Nanobody design against a Treponema Hpt domain

The target is an Hpt (histidine phosphotransfer) domain-containing protein from Treponema sp.

Target sequence: MTIRECYEKSGEDFNEVYERLLSEDRIIRFAIKFFETPEFSELEKALEEKNADAAFRAAHTFKGNALSMGFLVLAQKVSDIVELLRPRPSAEPGLDEALALFKDFKTEYERIKDIFQELQ

The site is mostly helical. It includes a hydrophobic group of target residues (L21, F30, F34, L67, M69), the polar N65 and S68, and charged residues such as E16, R20, R26, R29 and K33.

The binder is a nanobody (VHH) of 118 residues, with this starting sequence: QVQLVESGGGLVQAGGSLRLSCAASGSISNIVLMGWYRQAPGKERELVAAIMLYFGATYYADSVKGRFTISRDNAKNTVYLQMNSLKPEDTAVYYCAASPARYEPTYWGQGTQVTVSS

Predicted starting complex, target first:
């Protein structure tokens, strides 16, 4: 499967990321790196441990990485988690709700990851 | 909604160095890539260097690799281009560029002149 076909099967727009990165080879290298970075597993672990600060940092970095690669659905799902965990002086972080949203986010992440494993 | 202010251009002798700065302000939360382009008279604008703000990954044009270094200061929303071992062919107007995600167009600075004398 080509990099363009992987984006199409994911439901994302290859041209959005190409206009930014200007090279298929760069997009391929960064797509592979995106699924190797630790932020997904760090977010999962932090939510399981109820460590809101670590979960916020991992989710925020993941969102930036997803936006950079044009994974806009993943970026939106993790953005909802980011906002539940954002430190606020007058409110407790929404760890239980964030963990509930994480299940749907994980399903989408793994779907995209499986598609990009077919990259040639 | 994003303003880019370049500084650091000027006249320098071949073999010399310059450091360009680009400060971003405004609605910058959506910016995922920043970089430098250059345009010499009669030529098309070309990419010189860029940095992915969240990955931290950099890339360079072959003509500047090993001589130029792009970096950022997260606290100031500023990117830098350290230009070493400058050559007359590096003479151009250098433009800062900031690319948001989500189909938004790239923002451009007004450019800064770099002139390298032999």
């Amino acid at each position: 499967m080509t990099i363009r076909e992987c984006y199409e099967k994911s439901g994302e727009d290859f041209n959005e990321v190409y206009e930014r990165l200007l090279s298929e080879d760069r997009i391929i290298r960064f797509a592979i790196k995106f699924f190797e970075t630790p932020e997904f597993s760090e977010l999962e672990k932090a939510l399981e441990e109820k460590n809101a600060d670590a979960a916020f940092r991992a989710a925020h970095t993941f969102k930036g990485n997803a936006l950079s690669m044009g994974f806009l659905v993943l970026a939106q799902k993790v953005s909802d988690i980011v906002e539940l965990l954002r430190p606020r002086p007058s409110a407790e972080p929404g760890l239980d709700e964030a963990l509930a949203l994480f299940k749907d986010f994980k399903t989408e992440y793994e779907r995209i990851k499986d598609i990009f494993q077919e990259l040639q | 909604q994003v303003q880019l202010v370049e500084s650091g251009g000027g006249l320098v002798q071949a073999g010399g160095s310059l450091r360009l700065s680009c400060a971003a302000s405004g609605s910058i939360s959506n910016i995922v890539l920043m970089g430098w382009y250059r345009q010499a008279p009669g030529k098309e604008r070309e990419l010189v260097a860029a940095i992915m703000l969240y990955f931290g990954a950099t890339y360079y044009a072959d003509s500047v690799k090993g001589r130029f270094t792009i970096s950022r200061d997260n606290a100031k929303n500023t990117v830098y281009l350290q230009m070493n071992s400058l050559k007359p062919e590096d003479t151009a107007v250098y433009y800062c560029a900031a690319s948001p995600a989500r189909y938004e167009p790239t923002y451009w600075g007004q450019g800064t002149q770099v002139t390298v004398s032999s």

Numbering runs sequentially along each chain and follows no antibody scheme. All structures and binding outcomes here are computed predictions, not measurements. Every mutation is in the binder, and each mutant is made from and compared with the parent sequence, meaning the best design so far.

Mutant 1. As long as L33E/A101L/E104R is included, the binder is predicted to underperform the parent sequence. In CDR1, L33 lies against target R20, whereas E33 packs against target L21 and forms a salt bridge with target R26. In CDR3, position 101 touches target L67 as either alanine or leucine, and position 104 has no steady contact. Elsewhere, binder V32 and M52 lose some packing while L47, A50 and A57 gain some. The charge pairing looks favorable, so the contacts do not readily explain the decline.

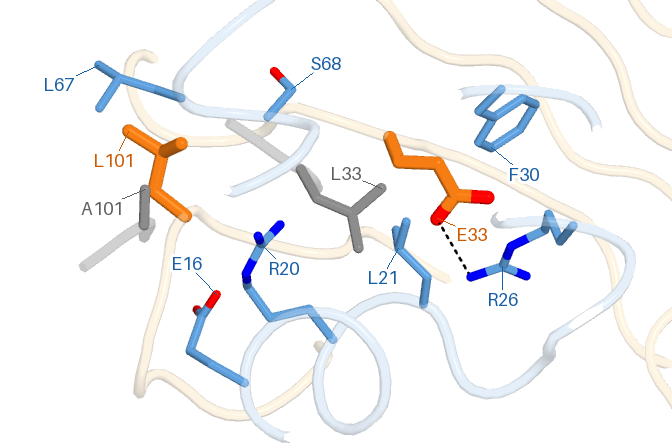
L33E and A101L near target R20, R26 and L67, with old side chains gray, new ones orange and target residues blue. In every panel, a dashed line is a polar contact in that particular model; a bond that most other predictions lack is treated as absent in the text.

Mutant 2. The L33E variant is likely to bind the target far less avidly than the parent sequence. The leucine that rests on target R20 is gone, and no reliable binding mode emerges. A glutamate here is not enough on its own, even with target arginines nearby.

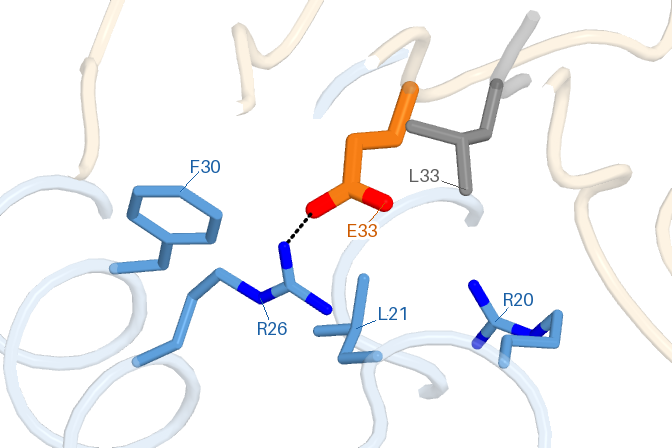
L33E with target R20, L21, R26 and F30.

Mutant 3. S99Y vs. the parent sequence: predicted to be weaker. The small CDR3 serine sits against target R20, and a tyrosine ring may not fit there. The mutant's placement is too uncertain to confirm this.

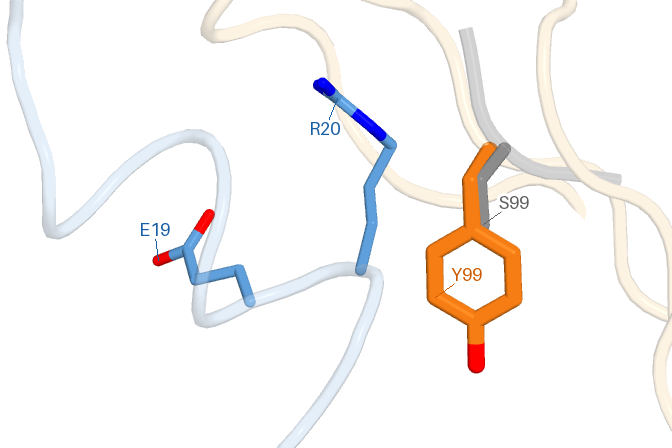
S99Y beside target E19 and R20.

Mutant 4. For the binder in complex with the target, F55L/Y59R/Y103G is predicted to reduce affinity sharply, with no dependable arrangement of the pair. Three aromatic side chains go at once. In CDR2, F55 covers target F34, N65, S68 and M69, and Y59 lies along target R26, which could repel an arginine. In CDR3, Y103 hydrogen-bonds to target D13 and packs against target E16. Any of these losses could matter.

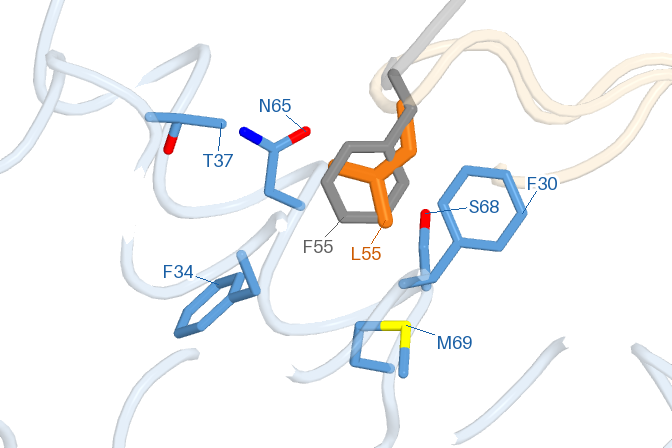
F55L among target F30, F34, N65 and M69.

Mutant 5. A57T/R102S/Y103F likely makes the binder much looser than the parent sequence, and its position on the target is unresolved. Threonine adds a polar branch where CDR2 A57 meets target F30. Serine shortens the CDR3 side chain that reaches target L67, and phenylalanine lacks the hydroxyl that probably bonds to target D13. Their effects cannot be separated.

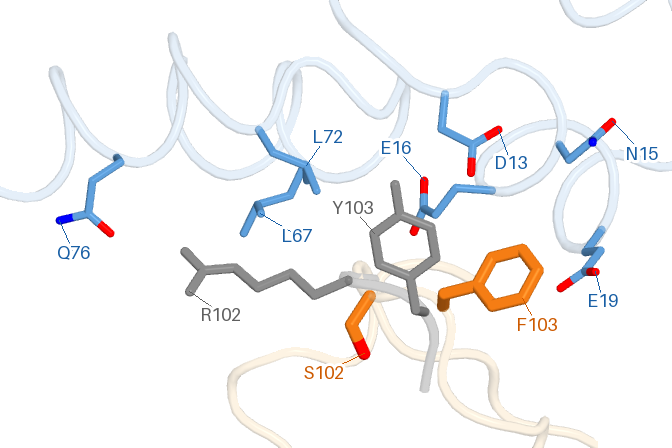
Y103F and R102S, overlaid on the parent's pose, near target D13, E16 and L67.

Mutant 6. L33S/Y54E/F55V is expected to leave the binder's hold on the target far looser than the parent's. The original residues pack against target R20 (L33), G64 (Y54) and the patch around F34 and M69 (F55). The replacements offer less nonpolar surface, which may be why no convincing complex forms.

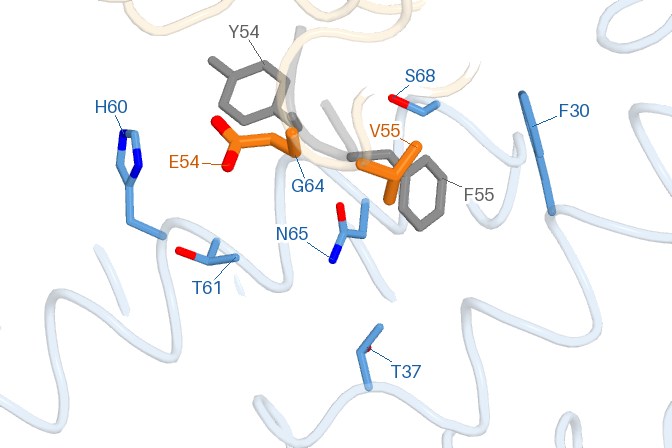
F55V and Y54E near target F30, G64, N65 and S68.

Mutant 7. As long as V32A/S99R/Y103V is included, the binder is predicted to fall far short of the parent sequence, and it cannot be placed reliably. Alanine trims the CDR1 valine that touches target R20, L67 and S68. R99 would bring a positive charge next to target R20, and V103 has no side-chain donor for target D13.

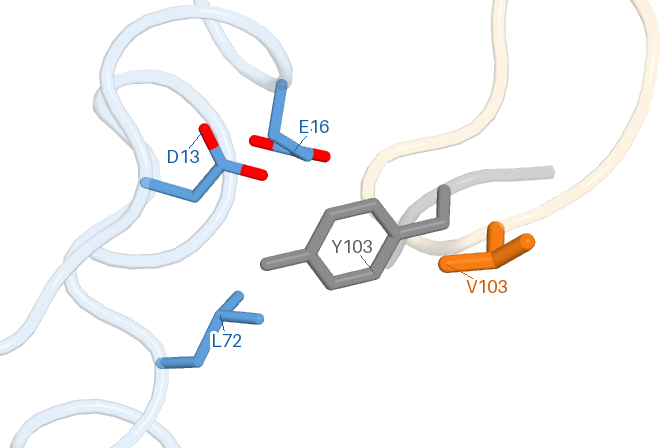
Y103V, overlaid on the parent's pose, with target D13, E16 and L72.

Mutant 8. The L33E/Y54G/A101L variant is likely to bind the target more avidly than the parent sequence. Position 33 trades target R20 for packing against L21, R26 and F30, plus a salt bridge to R26. The binder's framework also engages that arginine, through a Y37 hydrogen bond and L47 packing. G54 only grazes target N65, its neighbor F55 gains target F30, and L101 keeps the contact with target L67. Binder V32 loses target R20 and L67, and M52 loses target L21.

This design differs from mutant 1 only in having G54 and keeping E104, so one or both of these account for the gap. Removing the tyrosine may let CDR2 settle closer to the target. All three mutations are carried forward in the new parent sequence.

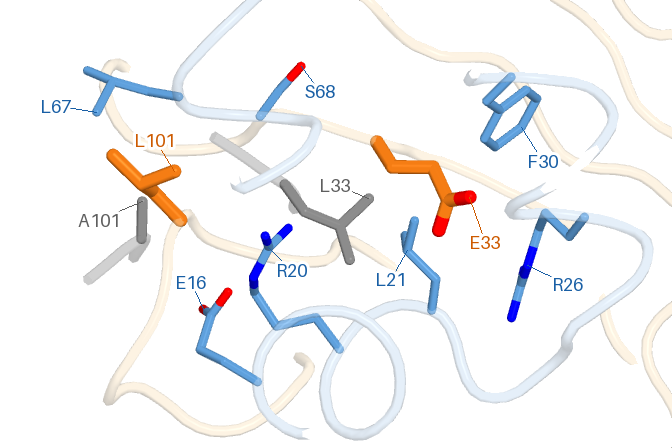
L33E and A101L with target L21, R26, F30 and L67.

Mutant 9. M52I vs. the parent sequence: weaker, by prediction. The CDR2 methionine spans target F30 and S68, while isoleucine keeps only F30. The longer, unbranched chain seems better able to reach both.

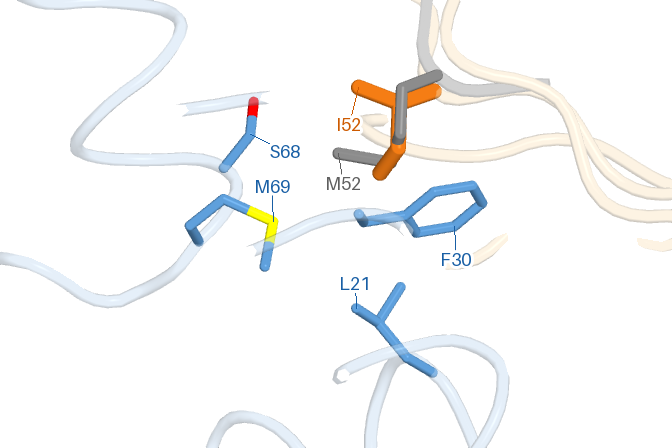
M52I with target L21, F30, S68 and M69.

Mutant 10. In the complex, V32P/T58G/R102Y is predicted to be a strongly affinity-reducing change, leaving no trustworthy binding mode. In the parent, V32 touches target S68, the backbone of CDR2 T58 hydrogen-bonds to target R29, and R102 just brushes target E16, R20 and L72. Proline restricts a backbone and glycine loosens it, so altered loop shapes are a possible cause.

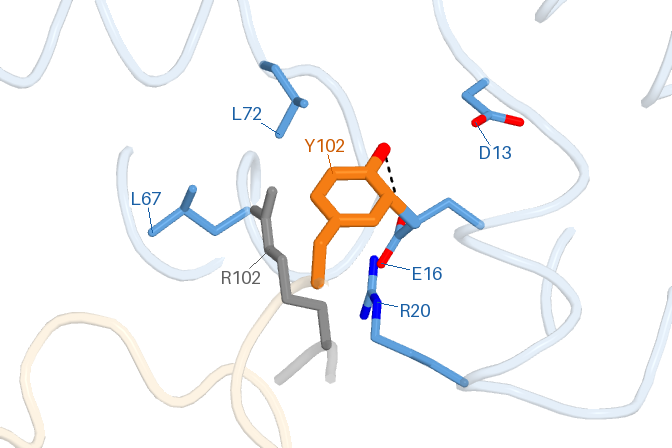
R102Y near target E16, R20, L67 and L72.

Mutant 11. L101F likely makes the binder much looser than the parent sequence. Phenylalanine still packs against target L67 and adds a backbone hydrogen bond to target R20, while binder A50 gains packing with target R26. These contacts do not explain so large a drop.

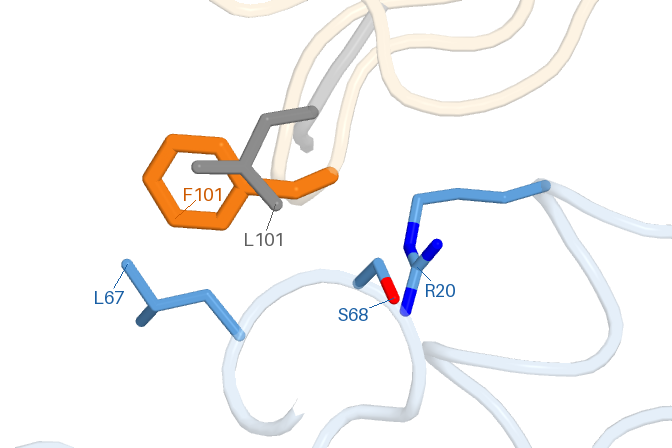
L101F beside target R20, L67 and S68.

Mutant 12. V32A/M52R/S99G is expected to leave the binder's hold much looser than the parent's, with no settled placement. R52 would put a charge where methionine lies against target F30, which is plausibly costly. The other two mutations shrink side chains that meet target S68 (V32) and skim target R20 (S99).

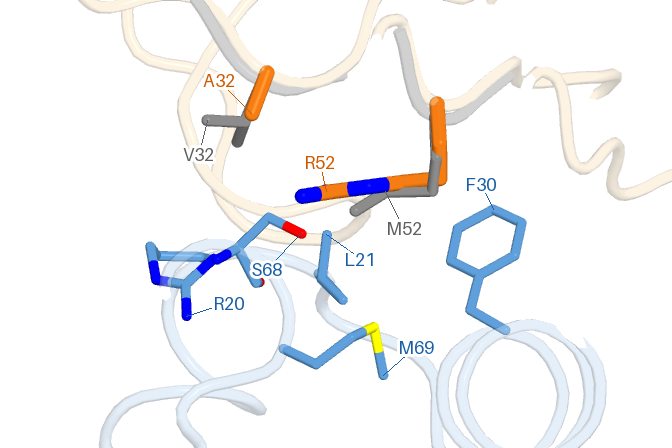
M52R and V32A, overlaid on the parent's pose, near target L21, F30 and S68.

Mutant 13. With E33L/G54S/L101A included, the binder is predicted to lag far behind the parent sequence, and its binding mode is uncertain. Leucine cannot form the salt bridge with target R26, alanine offers target L67 less surface, and serine adds a side chain near target N65. The result is the starting sequence with serine at 54, so a small residue there does not seem sufficient by itself.

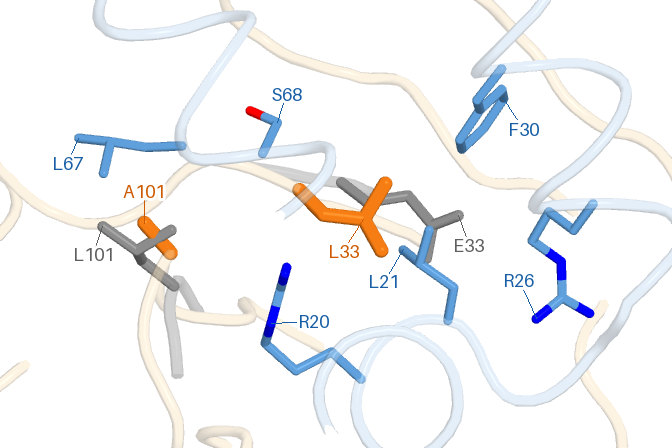
E33L and L101A with target R20, L21, R26 and L67.

Mutant 14. The A50V/F55Y/T58V variant is likely to bind far less avidly than the parent sequence, and no credible complex results. F55 now sits among target F30, K33, F34, T37, N65 and M69, where an added hydroxyl may lack room or a partner. V50 adds bulk in CDR2 near target R26 and F30, and V58 alters the residue whose backbone bonds to target R29.

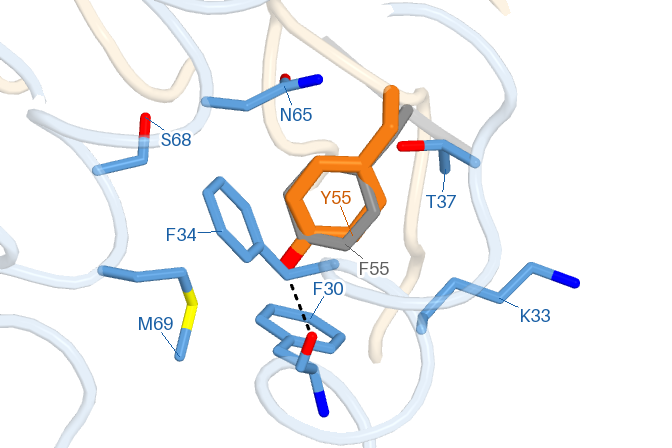
F55Y among target F30, K33, F34, T37, N65 and M69.

Mutant 15. A50W vs. the parent sequence: predicted to be much weaker, with no reliable placement. Alanine makes only glancing contact with target R26 and F30, but the gap is probably too small for an indole ring.

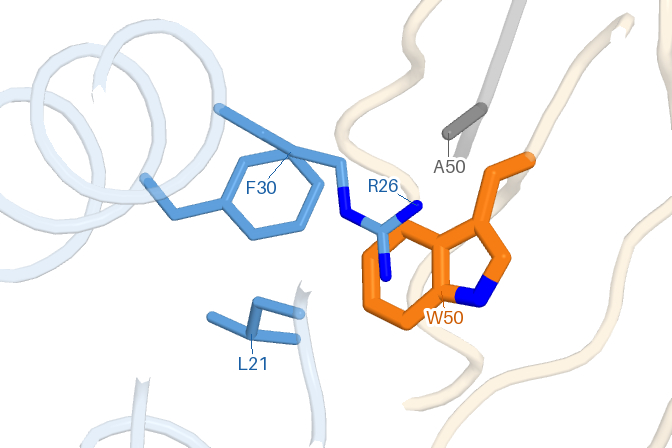
A50W beside target L21, R26 and F30.

Mutant 16. For the complex, V32T/A50R/F55L is a change predicted to cut affinity steeply, and the binder finds no clear position. R50 would place a long, positive side chain by target R26. L55 gives up the aromatic ring next to target F30 and F34, and T32 makes the contact with target S68 more polar. No single cause is isolated.

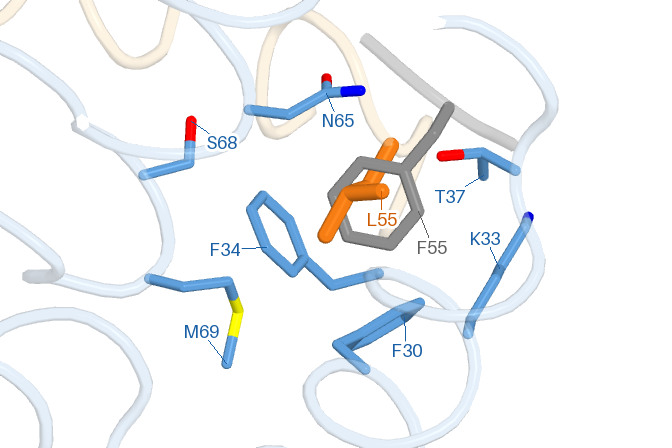
F55L with target F30, F34, T37 and M69.

Mutant 17. P105G likely makes the nanobody a tighter binder than the parent sequence. This CDR3 position has no steady target contact before or after, so the effect is presumably indirect. Glycine may free the loop to seat its other residues better. P105G is carried forward in the new parent sequence.

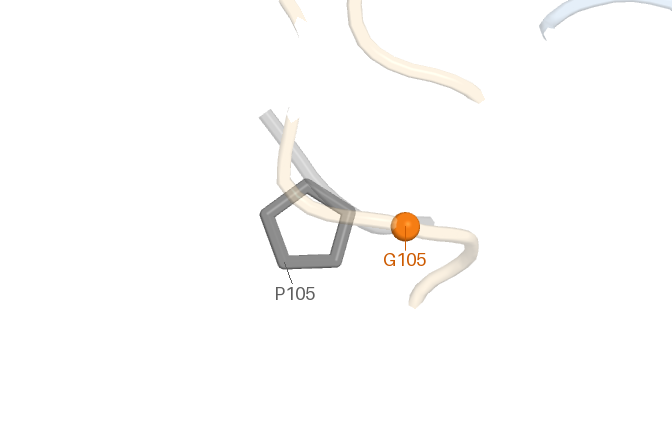
P105G, with no target residue close enough to be drawn.

Mutant 18. M52W/G54H/F55Q is expected to leave the binder's hold far looser than the parent's. The nanobody adopts a different pose. Position 52 moves from target F30 and S68 to H60, K63, G64 and L67, and H54 grazes target R20 instead of N65. Q55 touches only target L67, abandoning the patch that F55 fills. Added bulk and the loss of that ring probably make the earlier fit unfavorable.

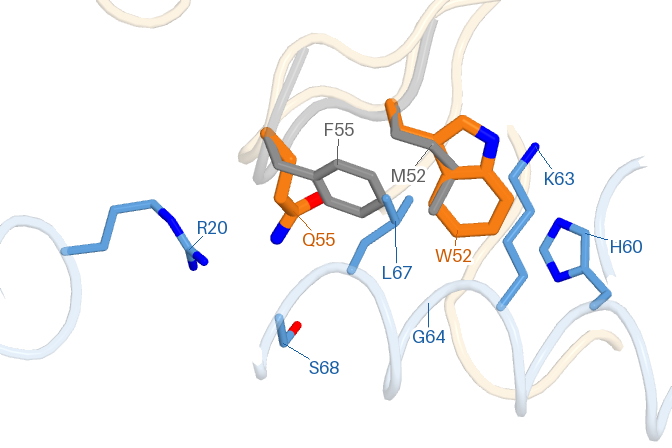
F55Q and M52W, with the old binder superimposed on the mutant, near target H60, K63, G64 and L67.

The best design overall is mutant 17, which carries L33E/Y54G/A101L/P105G. It is predicted to bind far better than the starting design, and its interface is modelled with confidence.

Final sequence: QVQLVESGGGLVQAGGSLRLSCAASGSISNIVEMGWYRQAPGKERELVAAIMLGFGATYYADSVKGRFTISRDNAKNTVYLQMNSLKPEDTAVYYCAASPLRYEGTYWGQGTQVTVSS

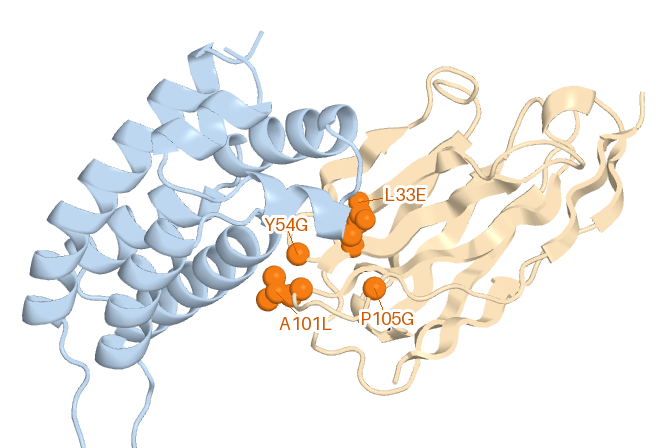
The final complex, with the target pale blue, the binder pale orange and side chains that differ from the start as orange spheres.

The predictions favor an interface built around target F30 and R26. Binder F55 supplies an aromatic ring for the patch formed by target F30, K33, F34, T37, N65 and M69. Every replacement tried there fares badly, though always alongside other mutations. A flexible hydrophobic side chain at binder 52 bridges target F30 and S68, and binder A57 and Y59 also pack against F30.

Target R26 is best met by a glutamate at binder 33, supported by binder Y37, L47 and Y59. That glutamate is favored only in combination with glycine at 54 and leucine at 101. Around the edge, binder T58 bonds through its backbone to target R29, V32 touches target S68, S99 and L101 hydrogen-bond to target R20, and L101 packs against target L67. Glycine is preferred to proline at binder 105, away from the contact surface.

The predictions argue against large aromatics at binder 50, 99 and 101, isoleucine at 52 and, less certainly, positive charges facing the target's arginines.